# Shaping a nanobody against the chloroplast ATP synthase delta subunit

The starting design was a 115-residue nanobody set against the delta subunit of chloroplast ATP synthase from the PX clade, possibly just one domain of it. None of these binders was made or assayed, and all structures and binding effects are computed.

Target sequence: MTNKLLSIKIADPYAEAFFQLSLSLYIKNNDPDLFYQLIFDIQDFLKLLKETPELDNFLKNPLNSNILKKNILNKIIENKFNLQTINFLNLLIDKKRIDTIQTIGKIFLEKAYEFVCIKFVEVWSTIELSQKQQENLIQKINILLGPIFSEPSVQFYKIQLTLMLDTNLLGGLIIKMGSKIIDLSLRNELQQLGKKLDITI

Starting design: QVQLVESGGGLVQAGGSLRLSCAASGFPIGILLSAWYRQAPGKEREWVAAISGFDDDTKYADSVKGRFTISRDNAKNTVYLQMNSLKPEDTAVYYCYVRFLGDYWGQGTQVTVSA

Co-folded model of the target and the binder:
Amino acid sequence: MTNKLLSIKIADPYAEAFFQLSLSLYIKNNDPDLFYQLIFDIQDFLKLLKETPELDNFLKNPLNSNILKKNILNKIIENKFNLQTINFLNLLIDKKRIDTIQTIGKIFLEKAYEFVCIKFVEVWSTIELSQKQQENLIQKINILLGPIFSEPSVQFYKIQLTLMLDTNLLGGLIIKMGSKIIDLSLRNELQQLGKKLDITI
Amino acid sequence: QVQLVESGGGLVQAGGSLRLSCAASGFPIGILLSAWYRQAPGKEREWVAAISGFDDDTKYADSVKGRFTISRDNAKNTVYLQMNSLKPEDTAVYYCYVRFLGDYWGQGTQVTVSA
Repeated sequence: MTNKLLSIKIADPYAEAFFQLSLSLYIKNNDPDLFYQLIFDIQDFLKLLKETPELDNFLKNPLNSNILKKNILNKIIENKFNLQTINFLNLLIDKKRIDTIQTIGKIFLEKAYEFVCIKFVEVWSTIELSQKQQENLIQKINILLGPIFSEPSVQFYKIQLTLMLDTNLLGGLIIKMGSKIIDLSLRNELQQLGKKLDITI
Repeated sequence: QVQLVESGGGLVQAGGSLRLSCAASGFPIGILLSAWYRQAPGKEREWVAAISGFDDDTKYADSVKGRFTISRDNAKNTVYLQMNSLKPEDTAVYYCYVRFLGDYWGQGTQVTVSA
């Protein structure tokens, strides 16, 4: 088992537990705003760690005590996040699992996005896409989703695009949906043609 | 228990209107993907309209676009299908669909459009 697969196996129970808490609060209170707020809290925390490597490294360092980690973290987040999120992060510190928070957070967000039927799709291209080009791309992605995912209802999911510029593409697009990749780049097409013609370039 | 109950079907003249309702019990639908399907006699069940769980964005099959409107009332835990300018071709059993970790279907309500 690779380190990534082991990290997912360790993280999944914690992500599932927070998802089930979020779901139970939604069901019990009929509170869609809180459910979305918990999603935003996790997104914002992962962003905070990405933008603040010193905090990320501090939390991952096993030489820092759980009490110190909680004191520092809570000063940063106590007025920014919902109590349920704060309690969850503190629980991860107590269980010595805060070092897997990126994996836990990503798995939680995948569960929550699937529940509300949203697909986040990264699009890598050499140029910026106009709003109309983005709308056309969303329509084409909706048509393609059935064959890529085994769930026919997935075509009704809301598509949220994240546009990325990649000057190393020769042209075309690379589309990423979770672990699935559709490579429509010109570089890939040239590589496929080279293989068919048995040409050494 | 989890239930979807459709209502509002019936007999209507061509060019008329109906509003279908799908009342959910046992779970809130406010952030759930919801849709209407229909099945005419001798045909396969087909999608009609859908409403996103995230932002209430809507989608429609080409055959009903501009005539039908899907909506949701979270306070009543109900999904609606407003059907205007009805045609005999719209005659079918209409099924409510909600995705809540899995697929949930209502029992269906008959809509009949006479010439």

Numbering runs sequentially along each chain, without an antibody scheme, and substitutions are always in the binder.

The binder's CDR1 lay against target helices, with Ile31 among the target's Tyr26, Pro32, Phe35, Tyr36, Phe115 and Val116. CDR2 reached target Tyr36 and Lys158, while CDR3 met target Phe115 and Glu114. Binder Leu33, Tyr37, Trp47 and Ala50 gathered around Phe156 on a target loop. This was the first working design, the best so far against which each candidate was compared.

## Candidate 1

This candidate had tryptophan in place of Pro28 and tyrosine in place of Gly53. The proline had rested on target Tyr26, Ile27 and Asn30, and the glycine's backbone had hydrogen-bonded to target Tyr36.

Predicted affinity fell sharply, and no reliable pose emerged. Either large ring may have crowded a place where the backbone ran close to the target.

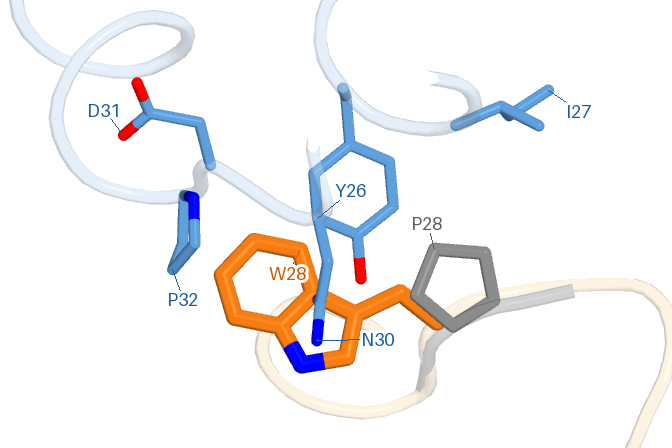
Tryptophan in place of Pro28, overlaid on the earlier pose near Tyr26, Ile27 and Asn30, with the old side chain gray, the new one orange and target residues blue. Throughout, dashed lines are the polar contacts of just the one model drawn; the text counts only contacts that most of the models share.

## Candidate 2

Glycine in place of Ala50 came with serine in place of Asp55, both in CDR2. Ala50 had touched target Phe156, and Asp55 had formed a salt bridge with target Lys158.

The result was a far poorer predicted binder, with no dependable placement. A methyl contact and a charge pair were removed together without obvious compensation, so either loss could have mattered.

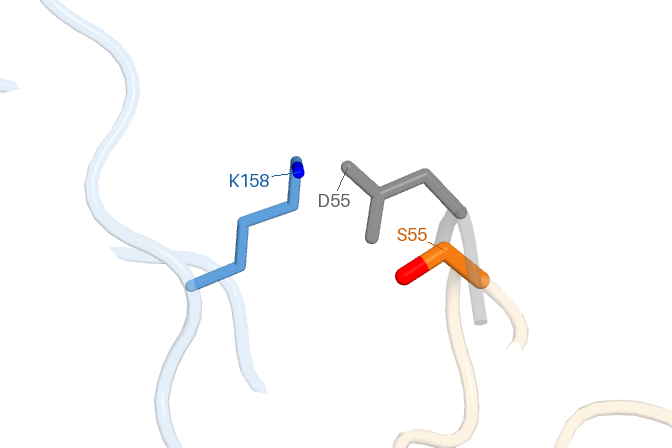
Serine in place of Asp55, with target Lys158.

## Candidate 3

Here CDR2 had tryptophan in place of Phe54 and tyrosine in place of Asp55. Phe54 had lain against target Tyr36 and Ile118, beside the aspartate's bridge to target Lys158.

The modelled interaction became much stronger, and this became the working design. Trp54 kept those neighbors and reached target Phe40, Val116, Phe120 and Lys158, while Tyr55 leaned on target Tyr36. The backbones of binder Gly53 and Trp54 now hydrogen-bonded to that of target Val116. Broader coverage of a hydrophobic patch probably outweighed the lost salt bridge, although neither substitution was tested alone.

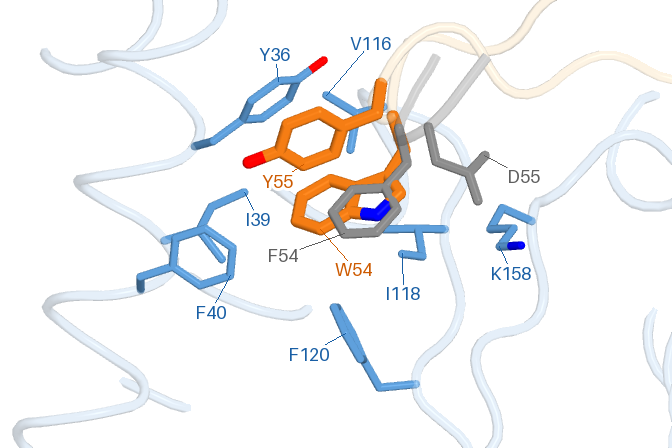
Tryptophan in place of Phe54 and tyrosine in place of Asp55, with target Tyr36, Phe40, Ile118 and Phe120.

## Candidate 4

CDR1 received aspartate in place of Ile31 and isoleucine in place of Leu32. Both original residues had touched target Phe115, and Ile31 had also met target Tyr26, Pro32 and Phe35.

The pair was predicted to impair binding severely, leaving the pose uncertain. Burying a carboxylate among nonpolar rings is costly and is the likelier cause, though altered branching at position 32 may have contributed.

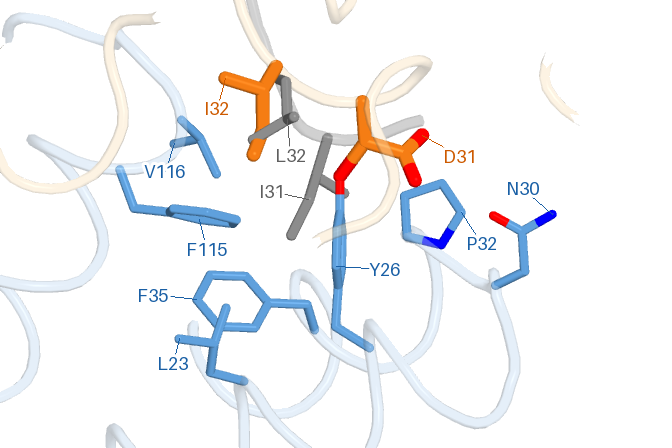
Aspartate in place of Ile31 and isoleucine in place of Leu32, near target Tyr26, Phe35 and Phe115.

## Candidate 5

The substitutions were valine in place of Ile31, in that same aromatic pocket, and tyrosine in place of Arg99. The CDR3 arginine had hydrogen-bonded to target Ser153, Tyr157 and the backbone of Glu114.

This candidate was far inferior by the score and could not be placed with confidence. Valine may have underfilled the pocket, or tyrosine may have lacked the flexibility to serve arginine's polar partners.

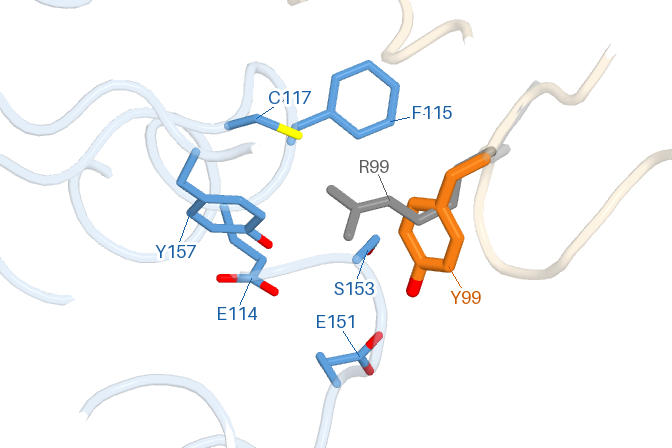
Tyrosine in place of Arg99, overlaid on the earlier pose near target Glu114, Ser153 and Tyr157.

## Candidate 6

Tyrosine in place of Leu32, which had touched target Phe115, accompanied lysine in place of Arg99, the partner of target Glu114, Ser153 and Tyr157.

Again predicted affinity dropped steeply, without a trustworthy pose. Lysine keeps the charge but lacks arginine's broad hydrogen-bonding group. That difference, or the extra bulk at position 32, could account for the result.

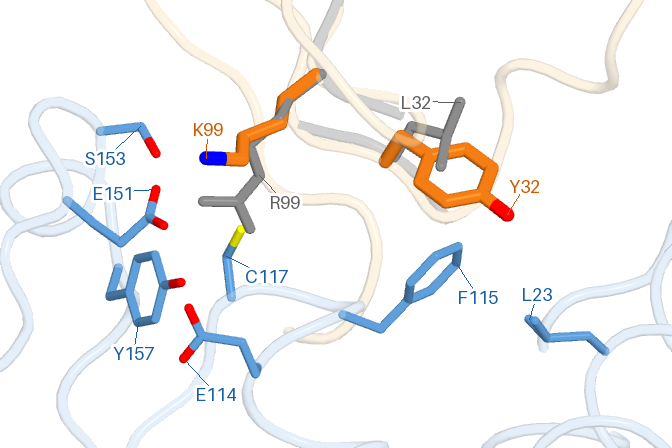
Lysine in place of Arg99 and tyrosine in place of Leu32, overlaid on the earlier pose near target Glu114, Phe115 and Tyr157.

## Candidate 7

This candidate carried tryptophan in place of Phe27 and leucine in place of Trp54. Phe27 had contacted target Tyr26, Ile27 and Phe115, while Trp54 had spanned the patch around target Tyr36, Phe40 and Phe120.

The modelled interaction weakened greatly, and no convincing complex formed. Leucine probably covered too little of that patch, and the larger ring at position 27 may have fitted badly.

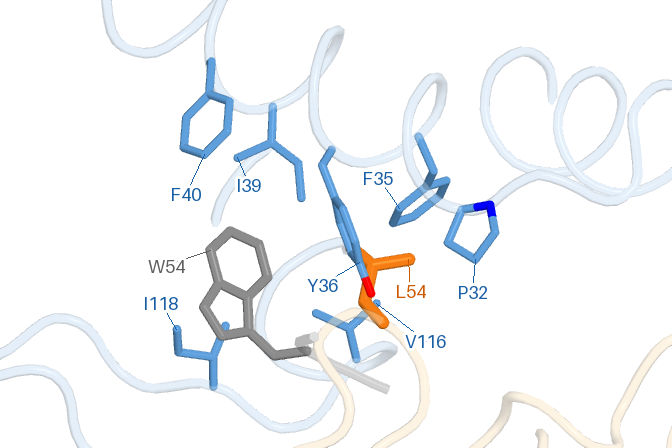
Leucine in place of Trp54, overlaid on the earlier pose near target Tyr36, Phe40 and Ile118.

## Candidate 8

Aspartate in place of Ile31 returned, now with asparagine in place of Asp57. Ile31 had occupied the aromatic pocket, and Asp57 had been salt-bridged to target Lys158.

It was a much poorer predicted binder, with an unresolved pose. The repeat pointed toward buried charge at position 31, although neutralizing Asp57 could also have hurt.

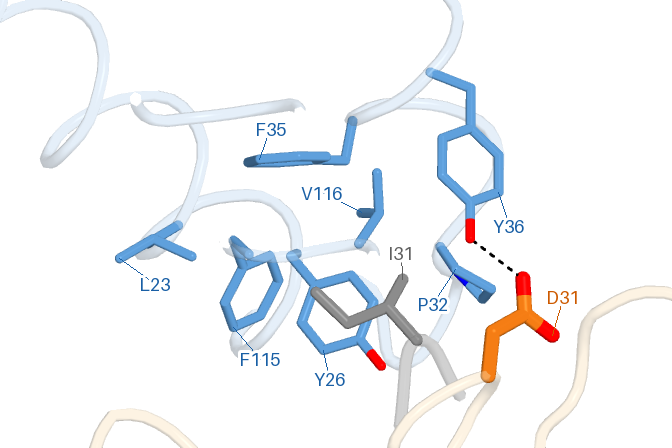
Aspartate in place of Ile31, among target Tyr26, Pro32, Phe35 and Phe115.

## Candidate 9

Serine in place of Pro28 was paired with histidine in place of Leu33. Pro28 had rested on target Tyr26 and Ile27, and Leu33 on target Cys117 and Phe156.

By the score the candidate was markedly inferior, and its position remained doubtful. Both substitutions put polar groups at nonpolar contacts, and losing proline may also have loosened CDR1.

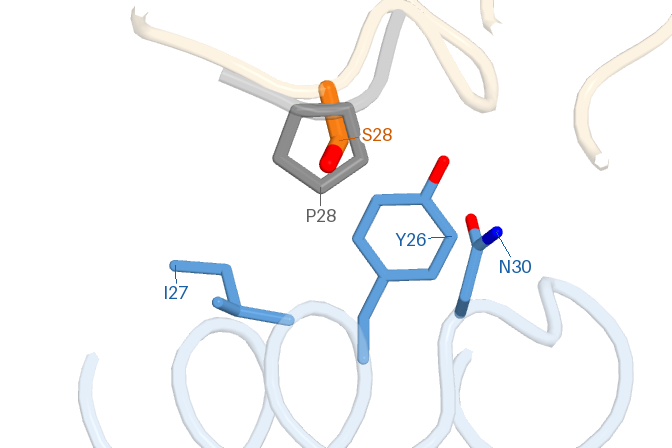
Serine in place of Pro28, overlaid on the earlier pose near target Tyr26, Ile27 and Asn30.

## Candidate 10

This candidate had leucine in place of Ile29 and aspartate, the original residue, in place of Tyr55. Ile29 had only grazed target Tyr26, whereas Tyr55 had lain against target Tyr36.

Predicted affinity fell, though less drastically. Leu29 remained peripheral, and Asp55 regained its salt bridge to target Lys158, but the backbone bonds to target Val116 disappeared. Since the contact at position 29 hardly changed, the tyrosine probably offered more than the charge pair.

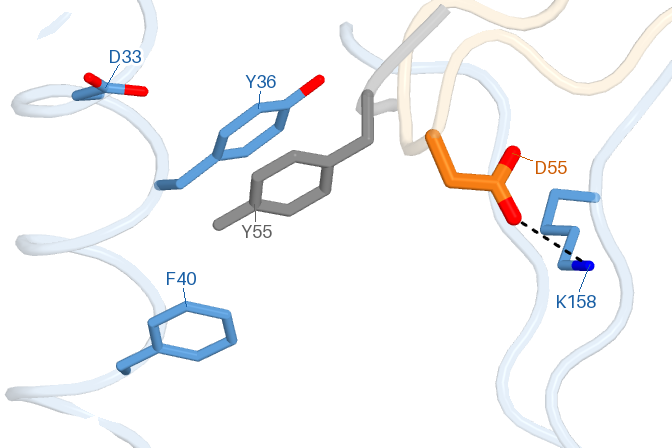
Aspartate in place of Tyr55, with target Tyr36, Phe40 and Lys158.

## Candidate 11

Aspartate in place of Gly30 came with glycine in place of Lys59. The Gly30 backbone had hydrogen-bonded to target Tyr26. Lys59 had lain on target Phe156 and bonded to the backbone of target Tyr157.

These substitutions were predicted to impair binding heavily, and no credible pose was found. Position 30 may have had no room for a side chain, while removing the lysine probably gave up a hold on the target loop.

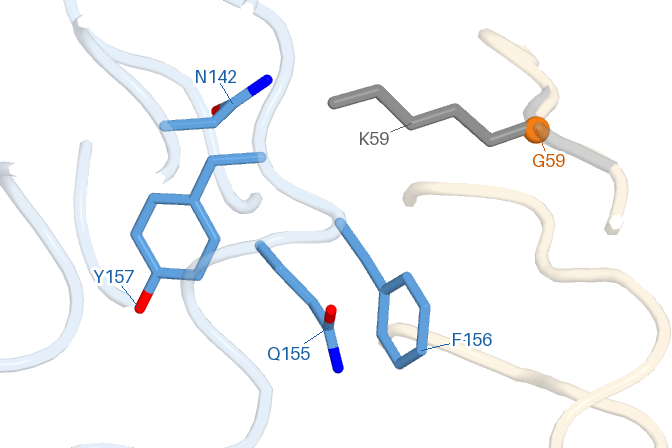
Glycine in place of Lys59, overlaid on the earlier pose near target Gln155, Phe156 and Tyr157.

## Candidate 12

The substitutions were glycine in place of Ser52 and methionine in place of Phe100. Ser52 had only brushed target Val116, Cys117 and Phe156, and Phe100 had contacted target Phe115.

This was a better predicted binder and became the working design, retaining Trp54 and Tyr55. Gly52 made no lasting contact, and Met100 still met target Phe115. Elsewhere, binder Ile31 gained target Val116, Tyr37 gained target Pro152, and Trp54 gained target Ile39, while the CDR2 backbone bonds to target Val116 were lost. The binder may have settled differently, but the contacts do not clearly explain the gain or assign it to either substitution.

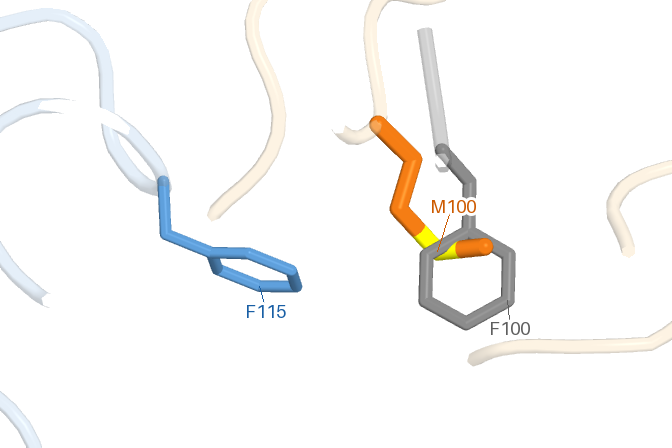
Methionine in place of Phe100, beside target Phe115.

## Candidate 13

Glutamate in place of Ile29 accompanied arginine in place of Gly53. Ile29 had sat at the edge of target Tyr26, and the Gly53 backbone had bonded to target Tyr36.

The modelled interaction became far weaker, with no reliable arrangement. Like tyrosine earlier, arginine may have been too large for position 53, although the glutamate cannot be excluded.

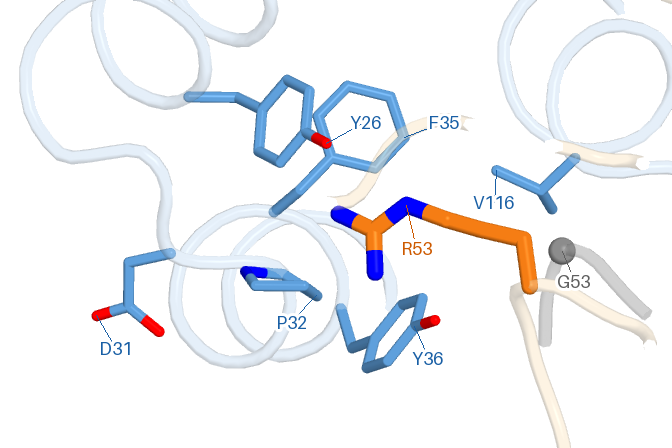
Arginine in place of Gly53, overlaid on the earlier pose near target Pro32, Phe35 and Tyr36.

## Candidate 14

Here valine in place of Phe27 joined isoleucine in place of Tyr97. Phe27 had touched target Tyr26, Ile27 and Phe115, and Tyr97 had rested on target Pro152.

Predicted affinity plunged, and the pose was uncertain. Both substitutions traded a flat ring for a smaller, branched side chain that may not have reached the same surface.

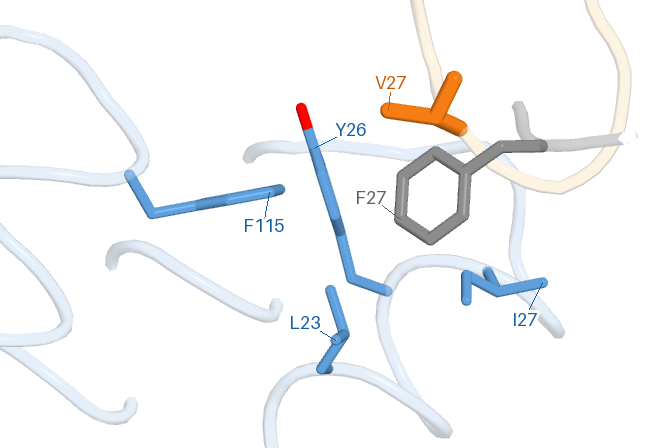
Valine in place of Phe27, near target Tyr26, Ile27 and Phe115.

## Candidate 15

This candidate had phenylalanine in place of both Gly30 and Tyr55. Gly30 had bonded through its backbone to target Tyr26, and Tyr55 had lain against target Tyr36 and Phe40.

It proved far inferior by the score and lacked a dependable pose. Position 55 lost only a hydroxyl, so crowding at position 30 seems the likelier explanation, consistent with the earlier aspartate there.

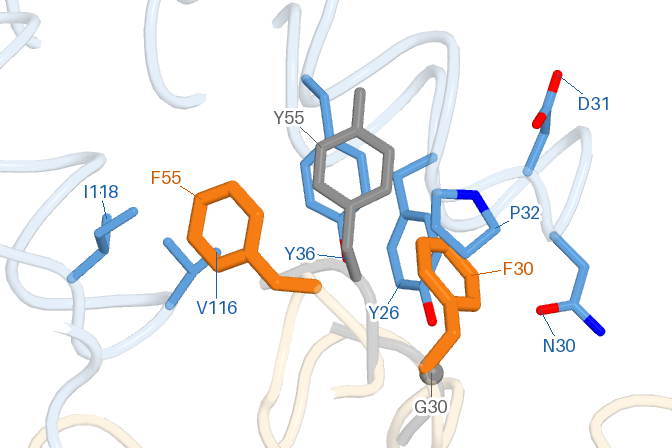
Phenylalanine in place of Tyr55 and Gly30, overlaid on the earlier pose near target Tyr26, Asn30 and Tyr36.

## Candidate 16

Tyrosine in place of Ile31 was combined with serine in place of Asp57. Ile31 had nestled among target Tyr26, Pro32, Phe35, Tyr36, Phe115 and Val116, while Asp57 now scarcely reached target Lys158.

The pair was predicted to impair binding greatly, and no clear placement emerged. With Asp57 so marginal, an overfilled pocket at position 31 is the more plausible cause.

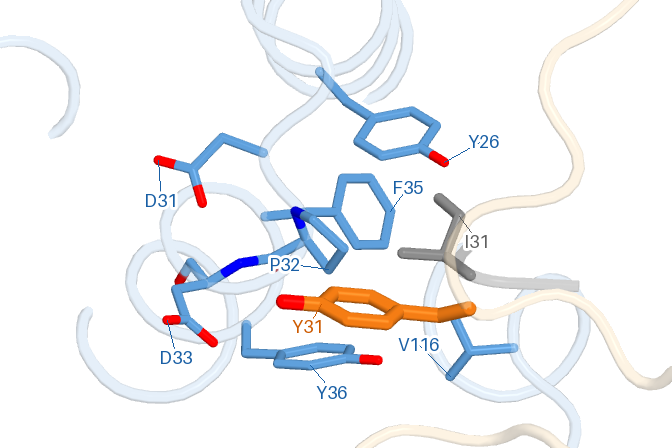
Tyrosine in place of Ile31, overlaid on the earlier pose among target Tyr26, Phe35 and Tyr36.

## The final design and what the target favors

Candidate 12 was the best overall, carrying Gly52, Trp54, Tyr55 and Met100. It was a far better predicted binder than the starting design, and its interface was modelled with confidence.

Final design: QVQLVESGGGLVQAGGSLRLSCAASGFPIGILLSAWYRQAPGKEREWVAAIGGWYDDTKYADSVKGRFTISRDNAKNTVYLQMNSLKPEDTAVYYCYVRMLGDYWGQGTQVTVSA

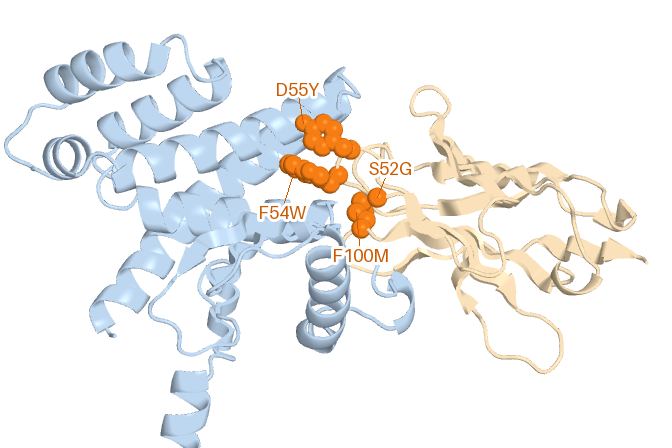
The final complex, with the target pale blue, the binder pale orange and side chains differing from the start as orange spheres.

The predictions favor closely fitted hydrophobic contacts, although paired substitutions make each position's role an inference. The target patch of Tyr36, Ile39, Phe40, Ile118 and Phe120 suits large aromatics, with tryptophan at binder position 54 and tyrosine at 55. The pocket around target Tyr26, Phe35 and Phe115 suits isoleucine at 31, flanked by binder Phe27 and Pro28. Target Phe115 also takes binder Leu32 and Met100, while target Phe156 is held by binder Leu33, Trp47, Ala50 and Lys59. Binder Tyr97 covers target Pro152, and Arg99 supplies a salt bridge to target Glu114.

The predictions argue against adding side chains at Gly30 or Gly53, changing the size or charge of Ile31, shrinking the interface rings to aliphatic groups at 27, 54 or 97, and replacing Arg99. They also favor aromatic coverage at position 55 over a salt bridge to target Lys158.